Sequence edits in a helical minibinder directed at an archaeal glutaredoxin

The target was a glutaredoxin from a Candidatus Helarchaeota archaeon, a member of a family of small thiol redox proteins.

Target sequence, possibly one domain of a longer protein: MEPKTVSGNIQKHDVMLYTISTCIWCVRLKNKLKNRDIQYKYIDIDLIPHKEKERIKRQLREVKSRLAFPMMFVDDSFIPNMETDQKIEELVRDGNDV

Starting minibinder, 83 residues: NVSRELIDEAGELLTKANFLYSDYMKKYGKSGKLYREIRRLVKKAEKLLEDALKSSNEEYFRRKLEKYRKEYEDLKRRVKELQ

Predicted structure:
Amino acid sequence: MEPKTVSGNIQKHDVMLYTISTCIWCVRLKNKLKNRDIQYKYIDIDLIPHKEKERIKRQLREVKSRLAFPMMFVDDSFIPNMETDQKIEELVRDGNDV
Amino acid sequence: NVSRELIDEAGELLTKANFLYSDYMKKYGKSGKLYREIRRLVKKAEKLLEDALKSSNEEYFRRKLEKYRKEYEDLKRRVKELQ
């Protein structure tokens, strides 16, 4: 399953989200990225076939045993939920370098 | 602030409730008593996480978390009984 891409002018880093379509925290994170003009990719794992969903969940458990969505990765590094706002500010600063 | 473990556990509950919510809607639609109860649990878990992030009262929020876990398990069982 290919991730969906949301376009943005800040593209210096690869931003990947794993989300649930009904999850307000997931929607809020997507909006934060979009409002800051950050390009990101995402998969709503509740909307993909069961086999692919279970495979992705197994892969994500290698990073964190208690799955809590959204899960954000920057350049393949997991960003804990409490650090996402700080990371977004870093992405904006880095993307606006002179 | 409350413990990192409590926040992680609350996040996990919210995730499970959202999966149950999404799965229910796909199979049975957005109506009925069980739909409303699952939606209510999702909202309560959302509020639990939001409030816990702003508090230091570990015991209070751990008690709420355990109550909502029991609600989740009850709802999950009742959804399974429909199948």

The site on the target comprised the loop from I20 to C23, the helical residues I24, W25 and R28 just beyond it, a patch formed by I45, D46, L47 and K53, a loop carrying K64 and R66 to F69, and M82. The binder met this surface mainly with its first two helices. All structures and binding effects described here were predicted computationally, and none was measured. Each candidate was made from, and compared with, the best design so far, called the reference.

1. N18K was expected to reduce affinity greatly. The binder's N18, in helix 1, had rested against target I20 and C23 and hydrogen-bonded to target T22. With lysine there, the complex could not be modelled reliably. A long, charged side chain was probably a poor match for a position so close to the target loop.

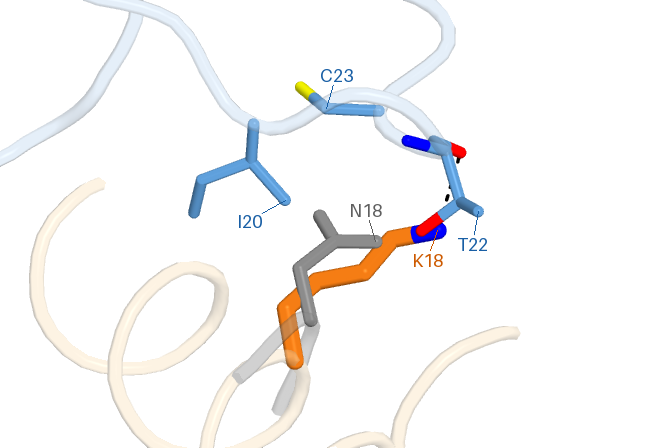
N18K beside target I20, T22 and C23, with the old side chain in gray, the new one in orange and target residues in blue. In every panel, a dashed line is a polar contact in that particular model; the text goes by what most predictions agree on, which may be fewer bonds.

2. The candidate carrying F19H ranked far lower. In helix 1 of the reference, F19 lay among target I20, I45, D46, K53 and F69, and the histidine variant found no dependable placement. Histidine retains a ring but is smaller and more polar, which likely suited the isoleucines and phenylalanine of this pocket badly.

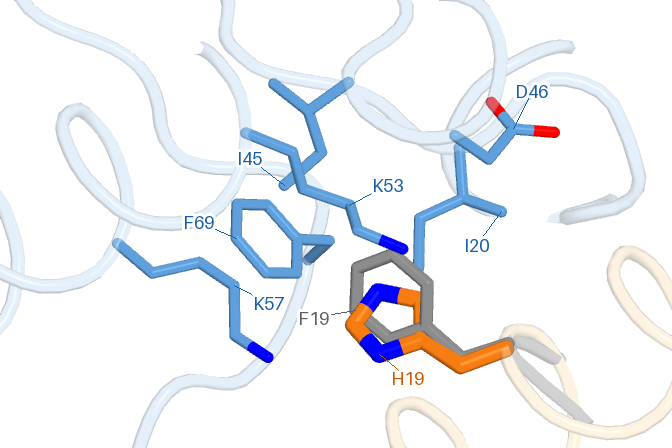
F19H, laid onto the earlier design's pose, with target I20, I45, D46, K53, K57 and F69.

3. For K67E, the predicted effect was negligible. Neither side chain at this helix 3 position made lasting contact with the target, which probably explained why a charge reversal was tolerated. The starting design remained the reference.

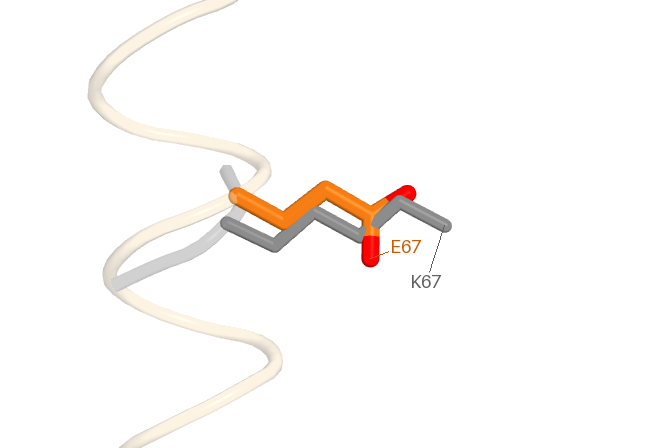
K67E, with no target residue near enough to be drawn.

4. E12G+T15D+N18I+E50D had a strongly negative predicted effect. The binder's E12 had formed a salt bridge with target R66, T15 a hydrogen bond to the backbone of target F69, N18 its bond to target T22, and E50 a salt bridge with target R28. The binding geometry became uncertain once all were replaced, and the loss could not be assigned to any one edit.

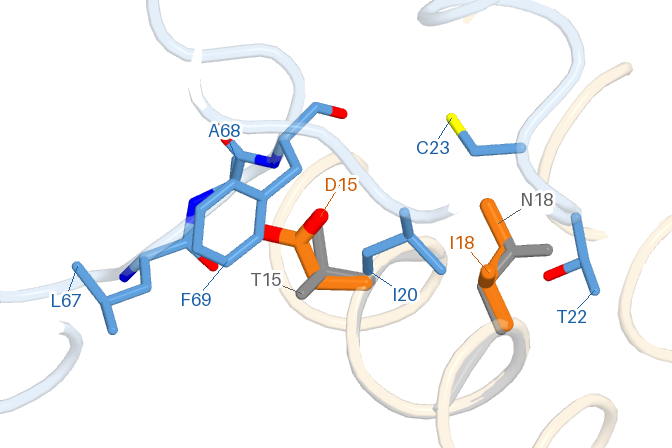
T15D and N18I, laid onto the earlier design's pose, near target I20, T22, C23, L67, A68 and F69.

5. L49I left predicted affinity about the same and was not retained. Isoleucine in helix 2 covered target W25 as leucine had, suggesting that either aliphatic shape could serve. Elsewhere, binder T15 gained a hydrogen bond to the backbone of target L67, binder L53 left W25, and binder R69 moved away from the like-charged target R66.

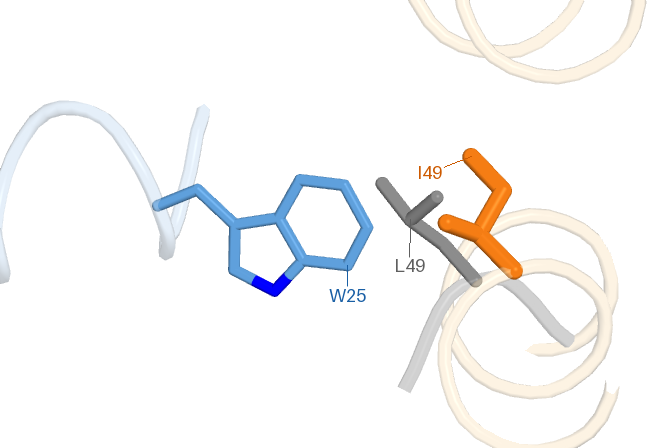
L49I next to target W25.

6. D8E was expected to enhance affinity, and this candidate became the reference. The binder's aspartate in helix 1 had formed a salt bridge with target K64, whereas the longer glutamate only grazed target R66. The contacts thus did not explain the gain, although the edit preserved a negative charge near a basic loop and glutamate generally favors helices more than aspartate does.

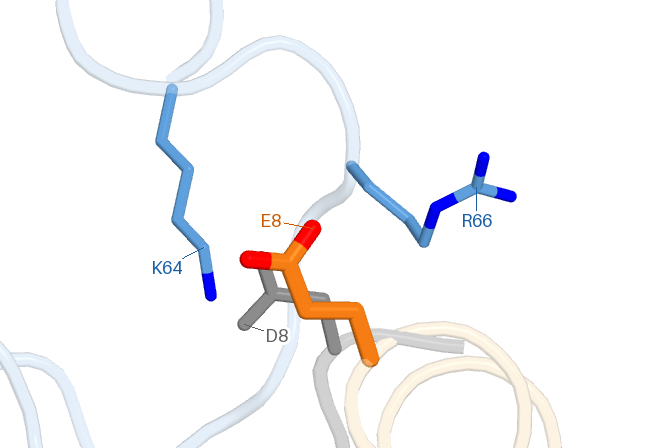
D8E with target K64 and R66.

7. With E50L, the design ranked lower. The glutamate in helix 2 had both lain against target W25 and paired with target R28. Leucine could not form that salt bridge and scarcely reached the tryptophan, and binder L53 lost its contact with W25 too. The position appeared to benefit from a side chain that combined a nonpolar stem with an acidic tip.

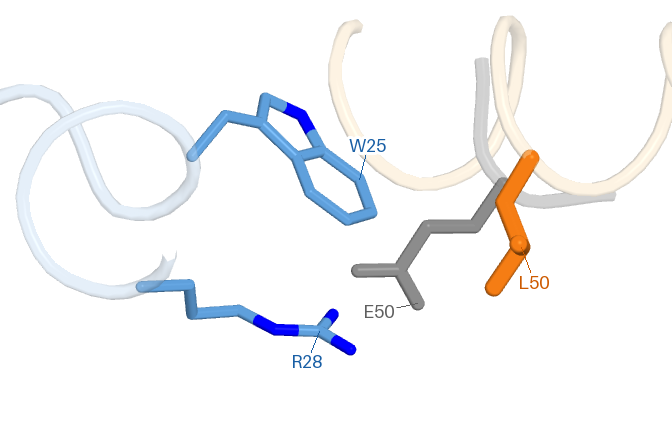
E50L with target W25 and R28.

8. The predicted effect of L53A was negative. Shortening this helix 2 side chain removed its contact with target W25. The binder compensated in part: L14 settled against W25, E9 paired with target R66, and R69 drew away from that arginine. However, binder T15 switched its backbone hydrogen bond from target F69 to L67, and binder F19 lost contact with F69. Since L53 had also left W25 without penalty in candidate 5, the wider rearrangement may have mattered here.

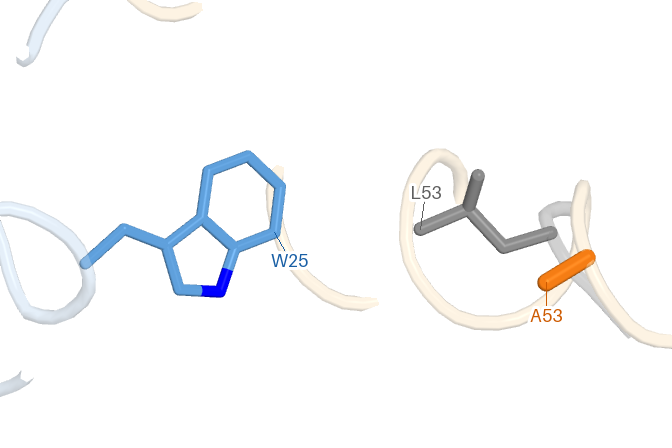
L53A beside target W25.

9. E8M ranked far below the reference. Like glutamate, methionine at this helix 1 position only brushed target R66, but the binder's E12 no longer packed against that arginine. So small a change in contacts hardly accounted for the size of the drop. Removal of a negative charge near target K64 and R66 was a plausible contributor.

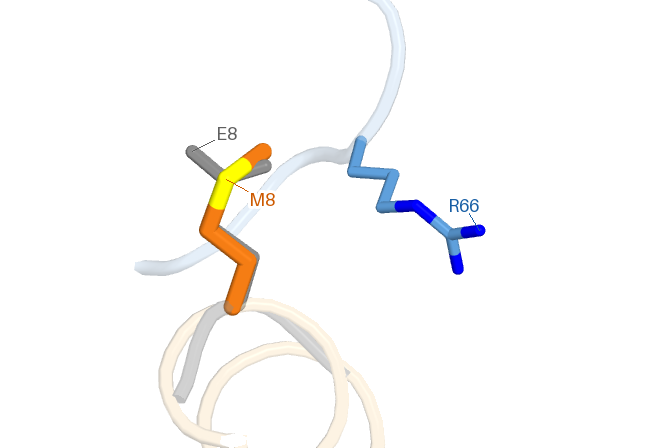
E8M near target R66.

10. Together, E9R+N18T+Y21H+E46K were expected to reduce affinity sharply. In the reference, binder E9 had been at the edge of target R66, N18 and Y21 had both met target T22, and binder E46 had rested on target I24. No reliable arrangement emerged for the variant. Reversing two acidic charges near a site rich in basic residues may have hurt, but the simultaneous edits beside T22 prevented any firm attribution.

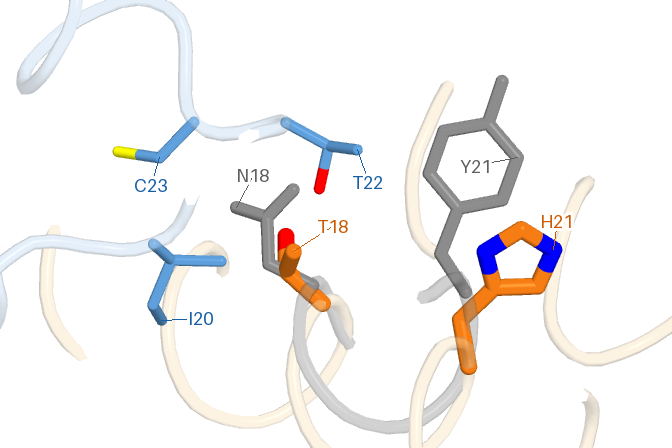
N18T and Y21H with target I20, T22 and C23.

11. E12M+N18Q+Y21E+E50Y also ranked far lower. The edits removed the binder's acidic partners for target R66 and R28 and replaced both residues that had contacted target T22. Glutamine kept the amide of N18, though on a longer arm that may have fitted less well. The complex was too uncertain for new contacts to be read or the edits to be told apart.

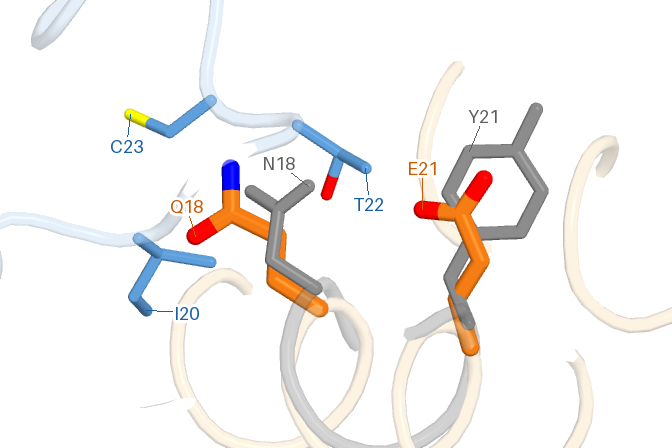
N18Q and Y21E with target I20, T22 and C23.

12. For E8R+Y21T+E46S+L49Y, the predicted effect was large and negative. This combination put a positive charge near target R66, shortened the binder side chains that had lain on target T22 and I24, and introduced a bulky ring where L49 had met target W25. Any of these could have contributed, and the model did not settle on a trustworthy pose.

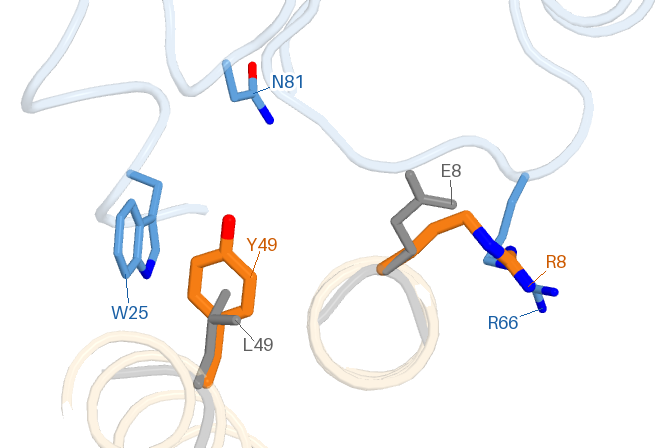
L49Y and E8R, laid onto the earlier design's pose, with target W25, R66 and N81.

13. N18V was expected to reduce affinity substantially. Valine still touched target I20 but lost both the contact with C23 and the hydrogen bond to T22, and new packing of binder L14 on target W25 did not make up for this. Taken with N18K, the result suggested that the position needed the compact shape and hydrogen-bonding amide of asparagine.

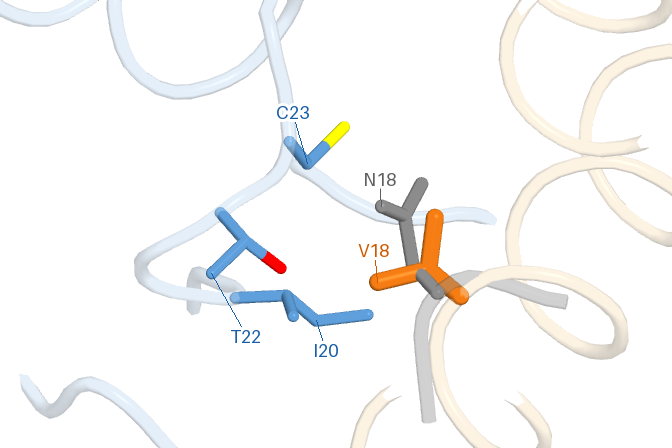
N18V with target I20, T22 and C23.

14. The candidate with E9S+F19I+D23T+E46V fell far below the reference in rank. Binder F19 had occupied the pocket around target I20, I45 and F69, binder E46 had lain on target I24, and binder E9 and D23 had lightly touched target R66 and K53, respectively. The variant could not be placed with confidence. Losing the aromatic ring was a likely cause in view of F19H, but three acidic side chains disappeared with it.

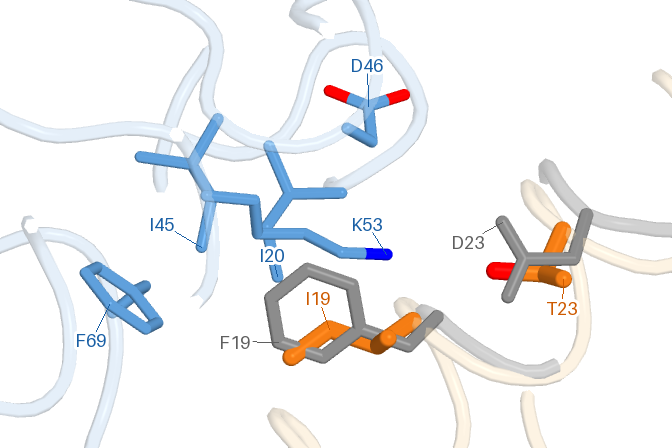
F19I and D23T with target I20, I45, D46, K53 and F69.

15. L53W had a negative predicted effect. Despite its size, the tryptophan in helix 2 made no steady contact with the target, whereas leucine had rested on target W25. Separation of binder R69 from target R66 brought no net benefit. With both alanine and tryptophan disfavored, a medium-sized aliphatic side chain seemed the best fit among those tried.

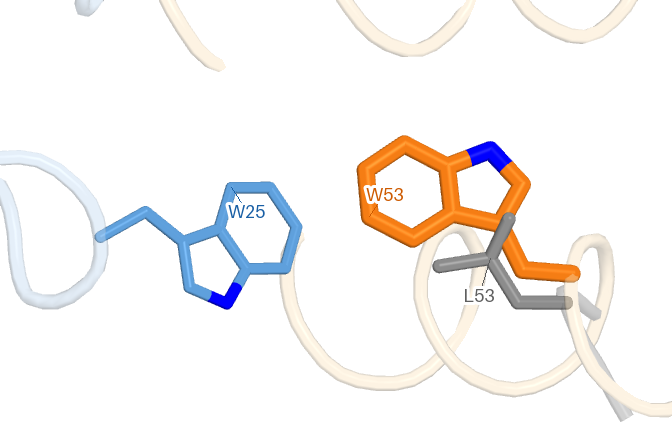
L53W beside target W25.

16. T15S was expected to enhance affinity greatly and was carried forward into the new reference. Serine in helix 1 kept the hydrogen bond to the backbone of target F69 but gave up threonine's packing against that residue. Removing the methyl group may have relieved crowding and let the hydroxyl approach more comfortably, although the contacts alone did not show why the gain was so large.

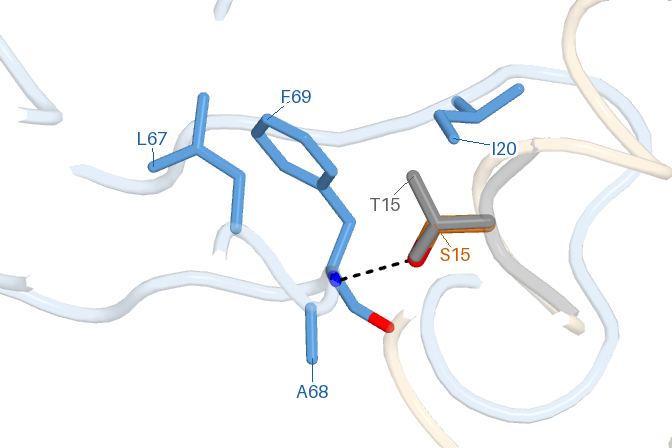
T15S with target I20, L67, A68 and F69.

17. A10I+L14V+S31E+K70R ranked higher, and all four edits passed into the reference. Binder positions 10 in helix 1, 31 in a loop and 70 in helix 3 had no lasting target contact before or after. V14 lightly touched target C23 as well as W25, which L14 had only grazed, and binder E46 gained a hydrogen bond to the backbone of target I24. A subtle reseating of the helices was possible, but no single edit could be credited.

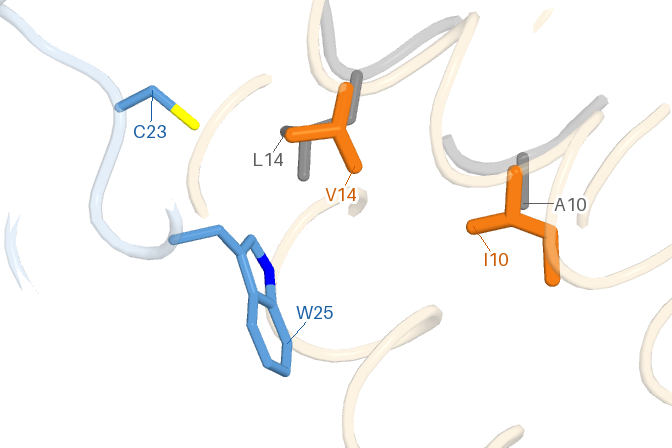
L14V and A10I, with target C23 and W25.

18. The reversal R70K made no appreciable difference to predicted affinity, so arginine stayed. Both basic side chains in helix 3 remained clear of the target. This implied that the gain in candidate 17 had come from one or more of its other edits.

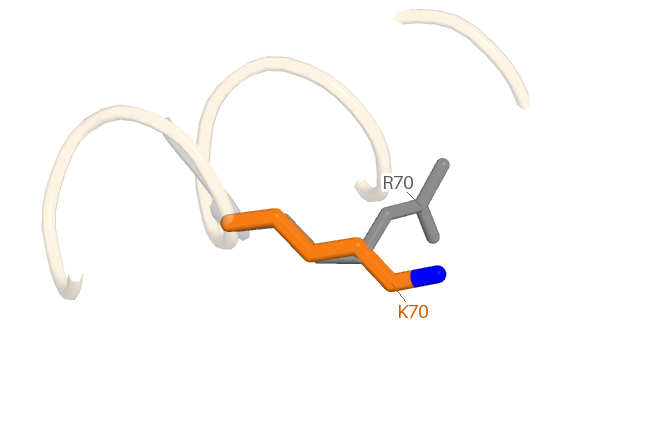
R70K, with no target residue within drawing range.

19. G11S+N18L+K26Y+E50Q was expected to reduce affinity markedly. Binder S11 grazed target A68 as glycine had. L18 still met target I20 and C23 but could not hydrogen-bond to T22, Y26 lost lysine's bond to the backbone of target D46, and Q50 stayed on target W25 without the salt bridge to R28. Binder E46 gained contact with W25 but lost its bond to the target I24 backbone, while binder Y21 and L53 left T22 and W25, respectively. The combined loss of polar interactions probably outweighed the packing that remained.

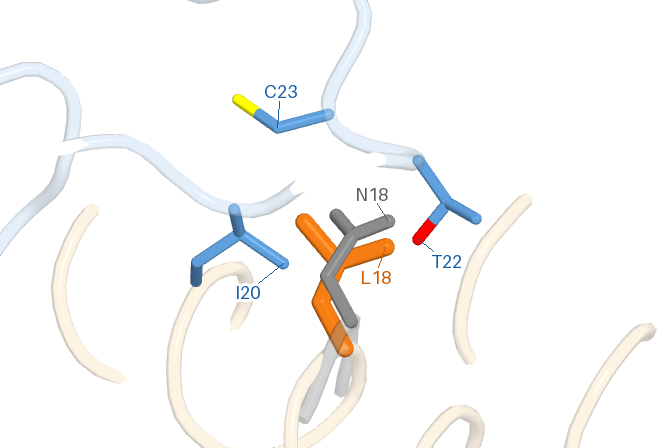
N18L with target I20, T22 and C23.

The best design overall was candidate 17, which differed from the start by D8E+A10I+L14V+T15S+S31E+K70R. It ranked far higher than the starting design, and its interface was predicted with confidence.

Final sequence: NVSRELIEEIGELVSKANFLYSDYMKKYGKEGKLYREIRRLVKKAEKLLEDALKSSNEEYFRRKLEKYRREYEDLKRRVKELQ

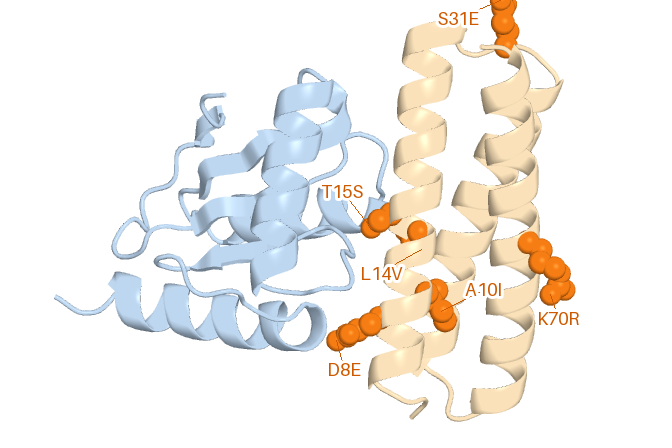
The final complex, with the target in pale blue, the binder in pale orange and the side chains that differ from the start as orange spheres.

For this target, the predictions favored a closely fitted core on the binder's first helix. It consisted of a small hydroxyl side chain, S15, bonding to the backbone of target F69; an amide, N18, bonding to target T22 beside I20 and C23; and a nonpolar ring, F19, among target I20, I45 and F69. Binder Y21 on target T22, and S22 and K26 bonding to target D46, extended this surface, though none was tested alone. On the second helix, the preferred residues were aliphatic ones against target W25, with leucine or isoleucine at 49 and leucine at 53, while binder E46 engaged target I24.

The predictions also favored acidic residues around this core. Glutamate was preferred at binder position 8, near the target's basic loop, and at 50, opposite target R28; binder E12 and D23 paired with target R66 and K53 in the final model. The changes to avoid were replacing N18 or F19, removing the negative charge at 8 or 50, and making position 53 much smaller or larger. Binder positions 67 and 70, away from the interface, tolerated the edits tried with little predicted effect.